Mutating a nanobody against a YHS domain-containing protein

The target is a YHS domain-containing protein from Flavobacteriia: MRKFIIIILAFVSFGINAQQTDYNLKKGYAAEGYDVTEYFNNKAVEGHKDFTHAYDGVKFKFANQANLDKFKANPTQFLPQYGGYCAYAVADKGKKVGVDPETFEIRDGKLYLFYNSWGNNTLENWTEEGPEKLKAQADAAWAKVQYEKS

The starting nanobody, numbered sequentially along its chain: QVQLQESGGGLVQAGGSLRLSCAASGGTFIIDAMAWFRQAPGKAREFAAGIEWYLDITDYEDSVKGRFTISRDNAKNTMYLQMNSLKPEDTAVYYCAAVDGSSSLYPSSPDYYDYWGKGTQVTVSS

Folding the sequences together gives this model.
Amino acid sequence: MRKFIIIILAFVSFGINAQQTDYNLKKGYAAEGYDVTEYFNNKAVEGHKDFTHAYDGVKFKFANQANLDKFKANPTQFLPQYGGYCAYAVADKGKKVGVDPETFEIRDGKLYLFYNSWGNNTLENWTEEGPEKLKAQADAAWAKVQYEKS
Amino acid sequence: QVQLQESGGGLVQAGGSLRLSCAASGGTFIIDAMAWFRQAPGKAREFAAGIEWYLDITDYEDSVKGRFTISRDNAKNTMYLQMNSLKPEDTAVYYCAAVDGSSSLYPSSPDYYDYWGKGTQVTVSS
């Protein structure tokens, strides 16, 4: 009798990782490919393809090596709130809406991004309706949708 | 990758109606806006109608206002263009366009949109 050696590659079905926060990605990059560290200098600056880093499975671009290194040293300091979706839309409707990367606010050391197109600047709505109230609403709404993939 | 597929084009007599559809699929993107552009023979591609996905704010080129109605179905990631009272001047290839995000550009500019369909022919006979 010929012995047939059957090599059974058992793929472990435990490839399911802990739930990961959903991010607003454009061409695979968070924050529309803008350098998240530069917002904390009160500037909206596009990243460059040569300065990229993945954090928790999410890709980020940076304007230069120094900004990339700053992010790597303390990534959670620079992450946009609500995955980089429009903070106003999350607060208002619990809805994941894209943003204008030039429309932002730093508040209490945190980065918020906003939809701003079609004559609708939601940072203005956020400011007029009360950012502290809306932040509380957005935090509660985000807890419900943060792990849902869009 | 994001793909846009138009359907519903064809030949119709003047005064008739057509309904175009554009289905978006692929990738992990959120549609922020979609639009119809059209290109008549020998002319530049021009904006016809657009809709943004947050509040359903719409915009129309003046020559189609009152005759064309843009709408969408979020559950299907599909945009529609109801075209009524069609005129021979509406004869064109109609292109679906989409964007995930916003910019400082005007939504009536082709450069506002990142993704484009292959187009569907609409021919309105006299």
């Amino acid at each position: 009798m010929r012995k047939f050696i059957i090599i059974i590659l058992a793929f472990v079905s435990f490839g399911i990782n802990a739930q990961q926060t959903d991010y607003n990605l454009k061409k695979g990059y968070a924050a529309e490919g803008y350098d998240v560290t530069e917002y904390f200098n009160n500037k909206a600056v596009e990243g460059h393809k040569d300065f990229t880093h993945a954090y928790d499975g999410v890709k980020f671009k940076f304007a230069n090596q120094a900004n990339l290194d700053k992010f790597k040293a303390n990534p959670t300091q620079f992450l946009p709130q609500y995955g980089g979706y429009c903070a106003y839309a999350v607060a208002d409707k619990g809805k994941k809406v894209g943003v204008d990367p030039e429309t932002f606010e730093i508040r209490d050391g945190k980065l918020y991004l906003f939809y701003n197109s079609w004559g609708n600047n939601t940072l203005e709505n956020w400011t007029e309706e009360g950012p502290e109230k809306l932040k509380a609403q957005a935090d509660a709404a985000w807890a419900k949708v943060q792990y849902e993939k869009s | 990758q994001v793909q846009l597929q138009e359907s519903g084009g064809g030949l119709v007599q003047a005064g008739g109606s057509l309904r175009l559809s554009c289905a978006a699929s692929g990738g992990t993107f959120i549609i922020d806006a979609m639009a119809w552009f059209r290109q008549a023979p020998g002319k530049a591609r021009e904006f016809a109608a657009g809709i943004e996905w947050y509040l359903d704010i719409t915009d129309y080129e003046d020559s189609v206002k009152g005759r064309f109605t843009i709408s969408r179905d979020n559950a299907k990631n599909t945009m529609y263009l109801q075209m009524n009272s069609l005129k021979p001047e509406d004869t064109a290839v109609y292109y679906c366009a989409a964007v995930d995000g916003s910019s400082s550009l005007y939504p009536s500019s082709p450069d506002y949109y990142d993704y484009w369909g292959k187009g569907t022919q609409v021919t309105v006979s006299s």

All structures and outcomes here are computational predictions, not laboratory measurements.

Step 1. What does D32S do in the binder's CDR1? Result: The mutant is predicted to bind worse than the starting design, which remains the reference. Binder Asp32 rests against target Gly98 and hydrogen-bonds to its backbone. With serine, no reliable pose emerges, perhaps because the shorter side chain cannot reach as far.

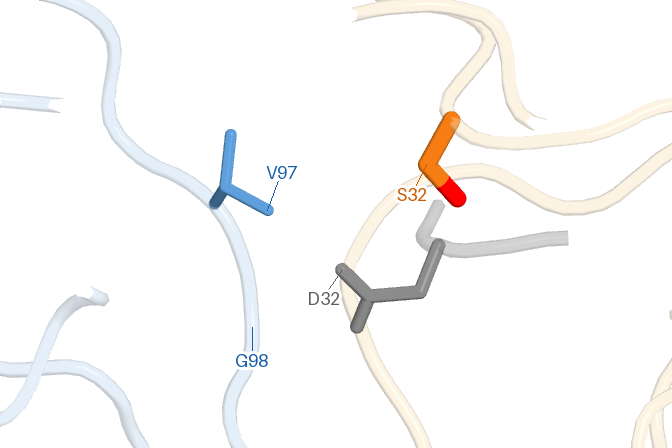
D32S beside target Val97 and Gly98, with the old side chain gray, the new one orange and target residues blue. The close-ups each come from a single predicted structure, whose polar contacts are dashed; the text follows the consensus of the predictions, so the two can differ.

Step 2. How does S102A fare in CDR3? Result: It is computed to be unfavorable and is dropped. Binder Ser102 hydrogen-bonds to the backbone of target Val99 and Asp100. Alanine could keep a backbone-to-backbone bond but has no hydroxyl, which may explain why the pose becomes uncertain.

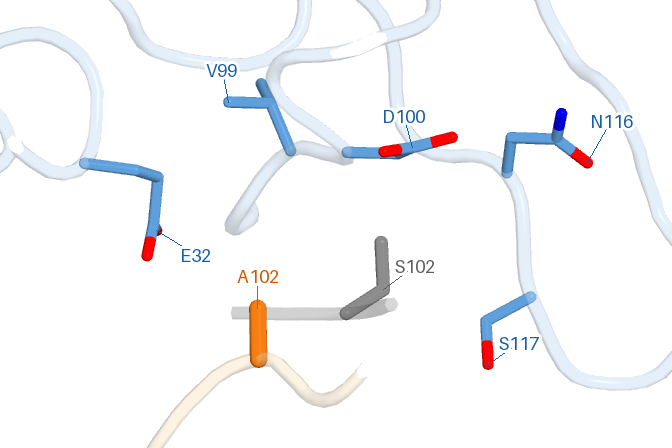
S102A with target Glu32, Val99, Asp100, Asn116 and Ser117.

Step 3. What if Y112H exchanges one CDR3 ring for another? Result: This design is inferior by the score, so tyrosine stays. Binder Tyr112 hydrogen-bonds to target Ser117 and Trp118. The mutant cannot be placed reliably; histidine is probably too short to reproduce those bonds.

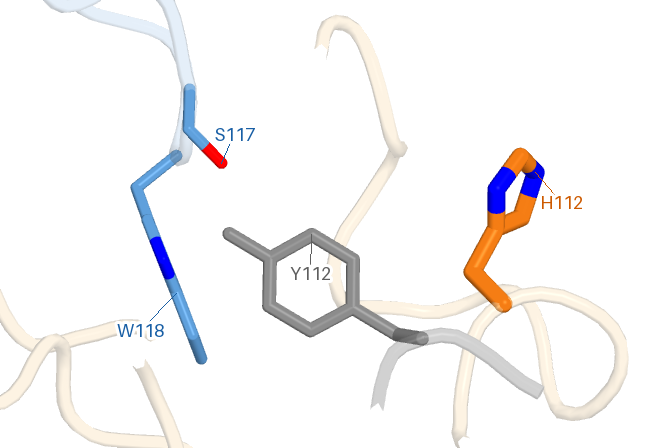
Y112H near target Ser117 and Trp118.

Step 4. What follows when S104K adds a positive charge to CDR3? Result: The mutant is predicted to bind better and becomes the reference. Binder Ser104 has no consistent partner, whereas the long lysine lies against target Glu102 and forms a salt bridge with it, a likely source of the gain.

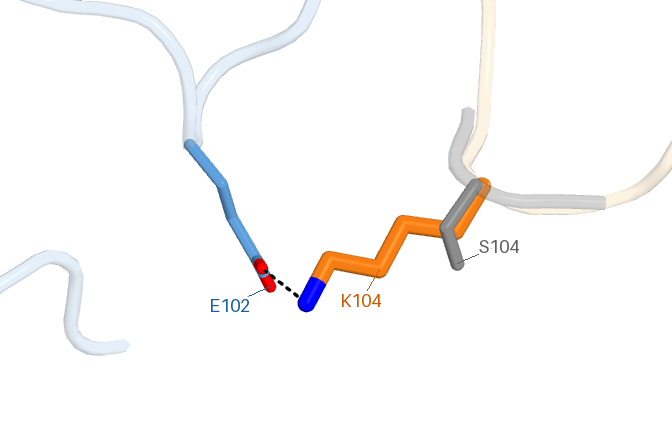
S104K beside target Glu102.

Step 5. How does K104L, a hydrophobic side chain at the same position, compare? Result: It is far inferior by the score, and lysine stays. Leucine cannot form the salt bridge to target Glu102, and no dependable pose is found. A nonpolar group plausibly suits this acidic neighborhood poorly.

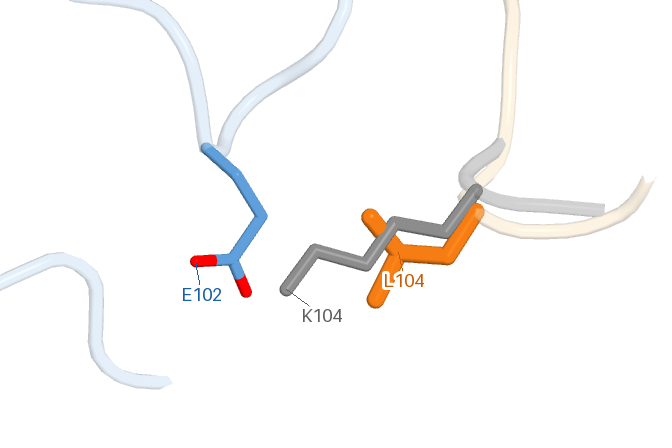
K104L beside target Glu102.

Step 6. What happens with E52V/G101S, spanning CDR2 and CDR3? Result: The pair is computed to be strongly unfavorable and is discarded. In the reference, binder Glu52 lies against target Trp118, while binder Gly101 grazes target Lys26 and Glu32. The mutant's placement is uncertain, and neither mutation can be blamed alone.

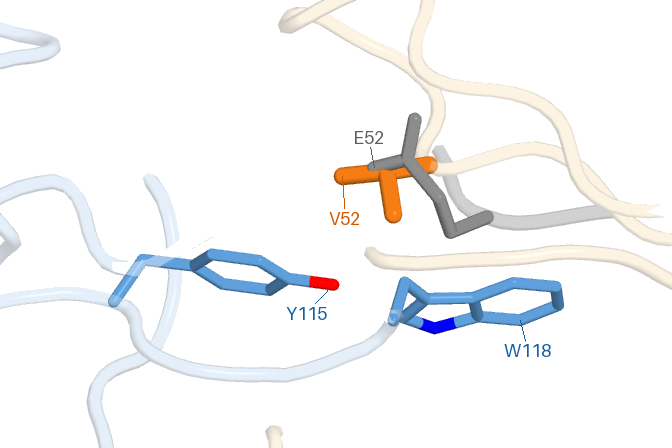
E52V with target Tyr115 and Trp118.

Step 7. What does the small polar side chain of K104T do? Result: The design is predicted to bind worse, leaving the reference unchanged. Threonine only brushes target Asp100, and the salt bridge to target Glu102 disappears, as does a backbone hydrogen bond between binder Trp53 and target Lys95. Serine, leucine and threonine all trail lysine, suggesting that charge and reach matter here.

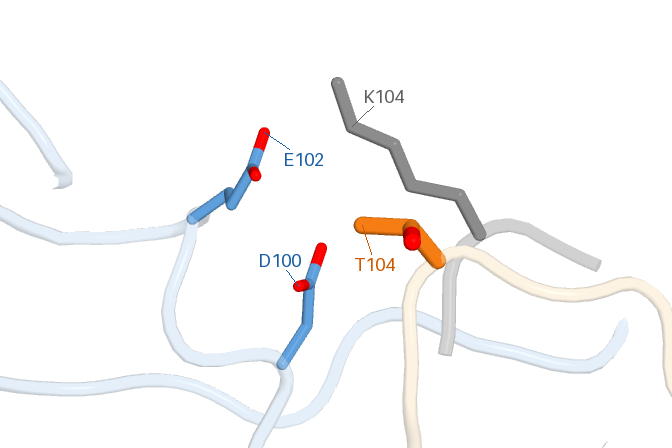
K104T near target Asp100 and Glu102.

Step 8. How does E52Y, an aromatic ring in CDR2, perform? Result: It is predicted to bind much worse and is not kept. Binder Glu52 sits against target Trp118, and tyrosine yields no trustworthy pose. The ring may be too bulky, or the carboxylate itself may matter.

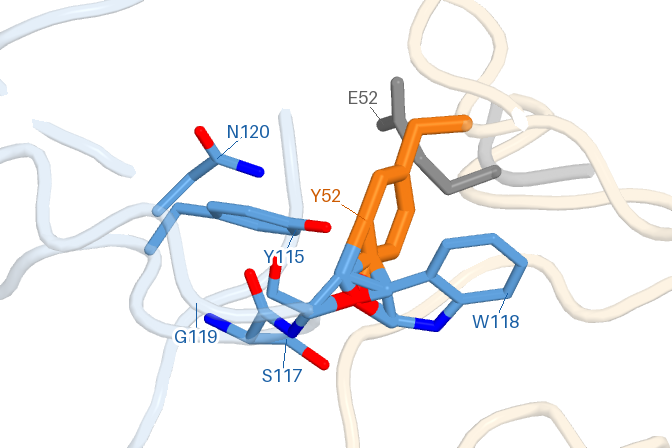
E52Y among target Tyr115, Ser117, Trp118, Gly119 and Asn120.

Step 9. What is the effect of D100E/P107S in CDR3? Result: By the score, the pair is far inferior, and the reference stands. Binder Asp100 lightly touches target Leu25 and Lys26, and binder Pro107 rests on target Trp118. The mutant has no reliable pose. Losing proline's rigid ring could loosen the loop, but the longer acid may also contribute.

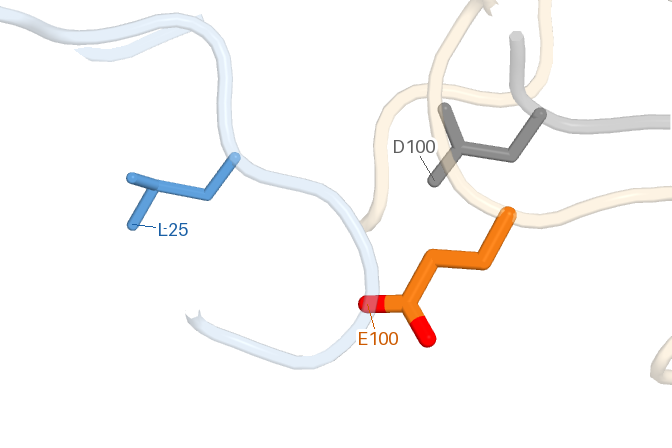
D100E beside target Leu25.

Step 10. What about G50N/P107I, in CDR2 and CDR3? Result: This combination is computed to be highly unfavorable and is dropped. Binder Gly50 skims target Trp118, on which binder Pro107 also rests. Larger residues might crowd that tryptophan, though the mutant's pose is uncertain and the two effects cannot be separated.

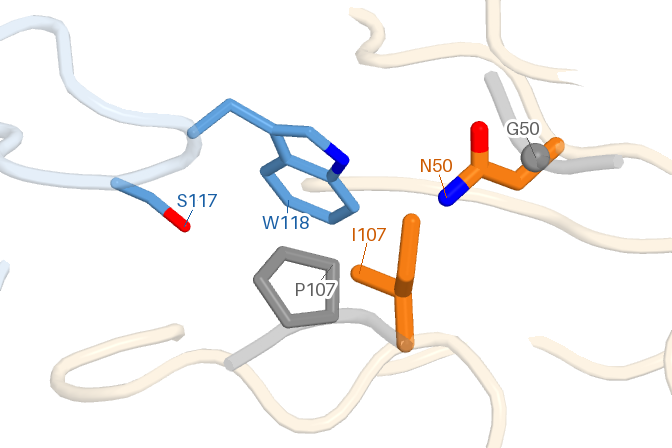
G50N/P107I near target Ser117 and Trp118.

Step 11. What happens when L55F enlarges a hydrophobic residue in CDR2? Result: The mutant is superior by the score and becomes the reference. Binder Leu55 only grazes target Lys93 and Asn120, while phenylalanine settles against target Val97, Tyr115 and Thr122. Binder Glu52 and Ile57 also gain packing with target Tyr115 and Asn120, respectively, and binder Arg72 no longer sits near the like charge of target Lys95. Together these changes seem to outweigh the lost hydrogen bonds from binder Asp32 and Trp53 to target Gly98 and Lys95.

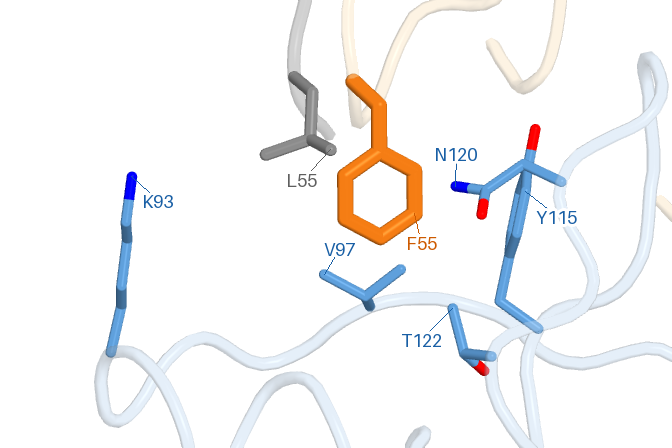
L55F among target Lys93, Val97, Tyr115, Asn120 and Thr122.

Step 12. How does I57L, which moves a branch point in a CDR2 side chain, fare? Result: It is computed to be favorable and is carried forward. Both residues lie against target Trp118 and Asn120, and binder Glu52 loses its packing with target Tyr115. These contacts do not explain the gain.

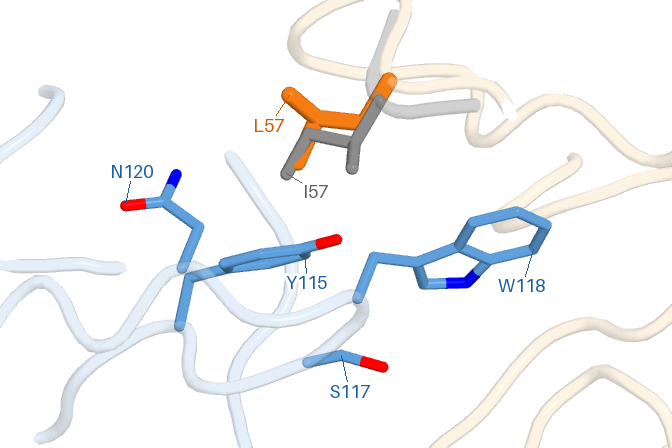
I57L with target Tyr115, Ser117, Trp118 and Asn120.

Step 13. What comes of replacing two bulky CDR3 residues through L105G/Y106D? Result: The design is predicted to bind better and is the new reference. Neither old residue contacts the target consistently; afterward, binder Gly105 just brushes target Ser117 and binder Asp106 has no regular partner. The pose shifts, however. Binder Ile30 meets target Lys96, and binder Asp32 regains its bond to target Gly98. Binder Tyr54 gains target Ala89 while giving up contacts with target Gly98 and Tyr115. The benefit appears indirect and cannot be assigned to either mutation.

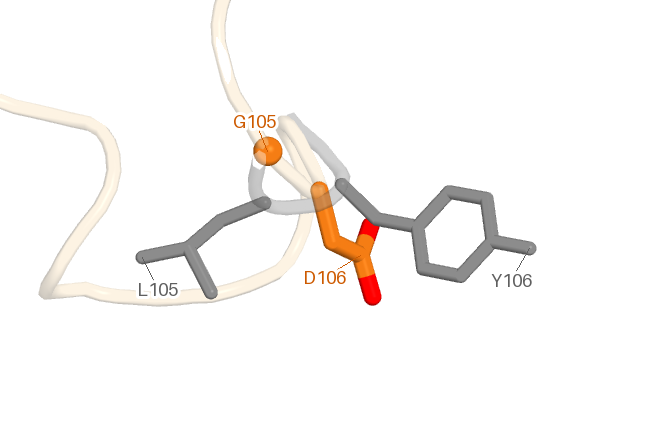
L105G/Y106D, with the old binder laid onto the new pose and no target residue close enough to draw.

Step 14. What if D32G removes a CDR1 side chain altogether? Result: The mutation is computed to be unfavorable, so aspartate stays. The hydrogen bond to the backbone of target Gly98 vanishes. Binder Ile30, Tyr54 and Gly101 lose contacts with target Lys96, Asp92 and Asn24, respectively, and new contacts by binder Ser102 apparently do not compensate. As with D32S, aspartate's reach to the backbone seems important.

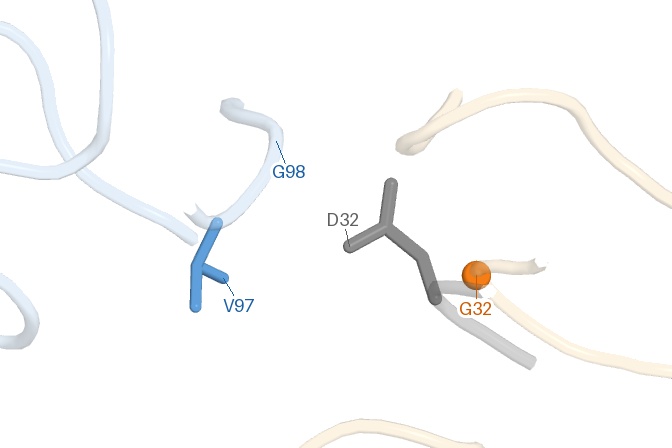
D32G beside target Val97 and Gly98.

Step 15. How does S103N, one polar residue for another in CDR3, turn out? Result: It is far inferior by the score and is discarded. Binder Ser103 pairs backbone to backbone with target Val99, hydrogen-bonds to the backbone of target Asp100 and Asn116, and touches target Tyr115. Asparagine holds no consistent contact, suggesting a niche that fits a small hydroxyl better than an amide.

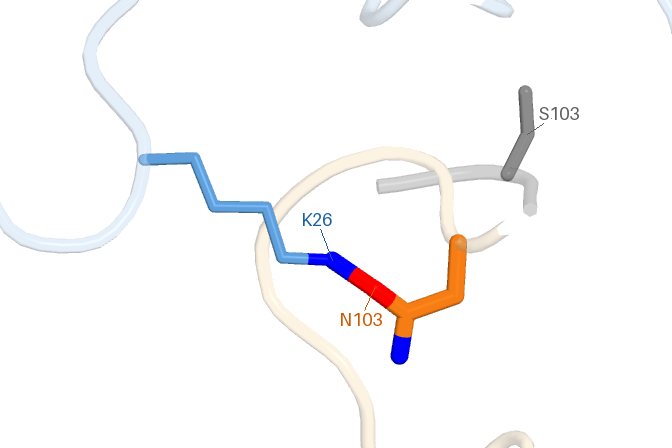
S103N with target Lys26, the old binder laid onto the new pose.

Step 16. What does G50E do in CDR2? Result: The mutant is predicted to bind much worse, and glycine stays. Binder Gly50 makes only glancing contact with target Trp118, and glutamate leaves the pose unresolved. There may be no room for a long, charged side chain.

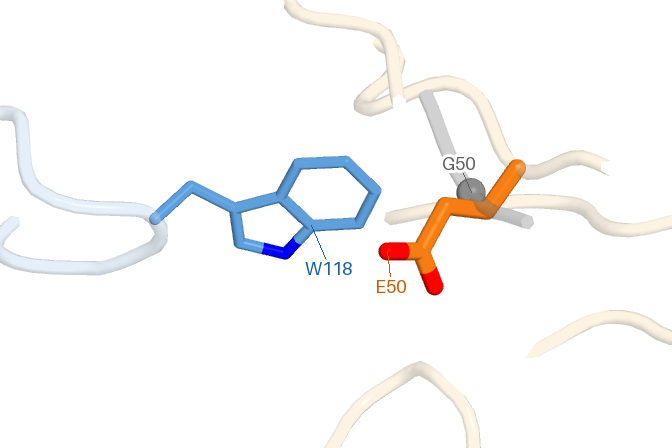
G50E beside target Trp118.

The best design overall carries L55F/I57L/S104K/L105G/Y106D, has a confidently modelled interface and is predicted to bind far better than the start: QVQLQESGGGLVQAGGSLRLSCAASGGTFIIDAMAWFRQAPGKAREFAAGIEWYFDLTDYEDSVKGRFTISRDNAKNTMYLQMNSLKPEDTAVYYCAAVDGSSKGDPSSPDYYDYWGKGTQVTVSS

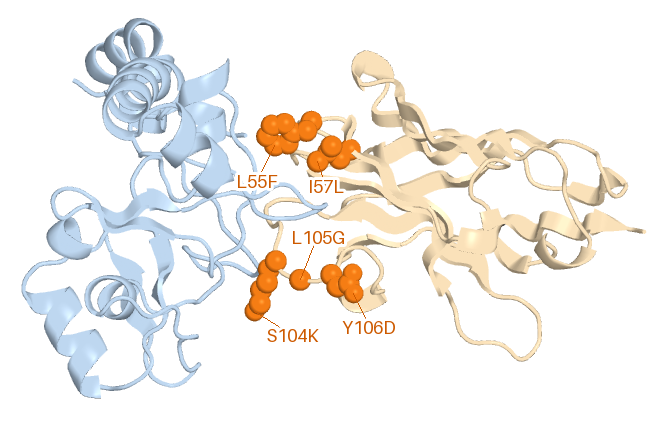
The final complex, with the target pale blue, the binder pale orange and side chains that differ from the start as orange spheres.

The predictions favor a binder that surrounds target Trp118, using Ala33, Glu52, Leu57, Asp59 and Pro107 for packing and Tyr112 for hydrogen bonding. Two aromatic residues in CDR2 extend this surface. In the final model, binder Phe55 lies against target Tyr88, Tyr115, Asn120 and Thr122, while binder Tyr54 covers target Ala89, Lys93, Lys95 and Val97 and hydrogen-bonds to target Asp92.

For polar contacts, the predictions favor aspartate at binder position 32 and serine at 103, both bonding to target backbone, and serine at 102, which ends up bonded to target Glu32. Binder position 104 suits a long, positive side chain, although its final salt bridge is with target Glu46 rather than Glu102. Binder Asp114, never mutated here, pairs with target Lys26.

They argue against uncharged residues at binder position 104, shorter ones at 32 or 112, loss of the hydroxyl at 102 or 103, and added bulk at 50 or 52. Keeping binder Pro107 also looks prudent, though it is only ever replaced alongside another mutation.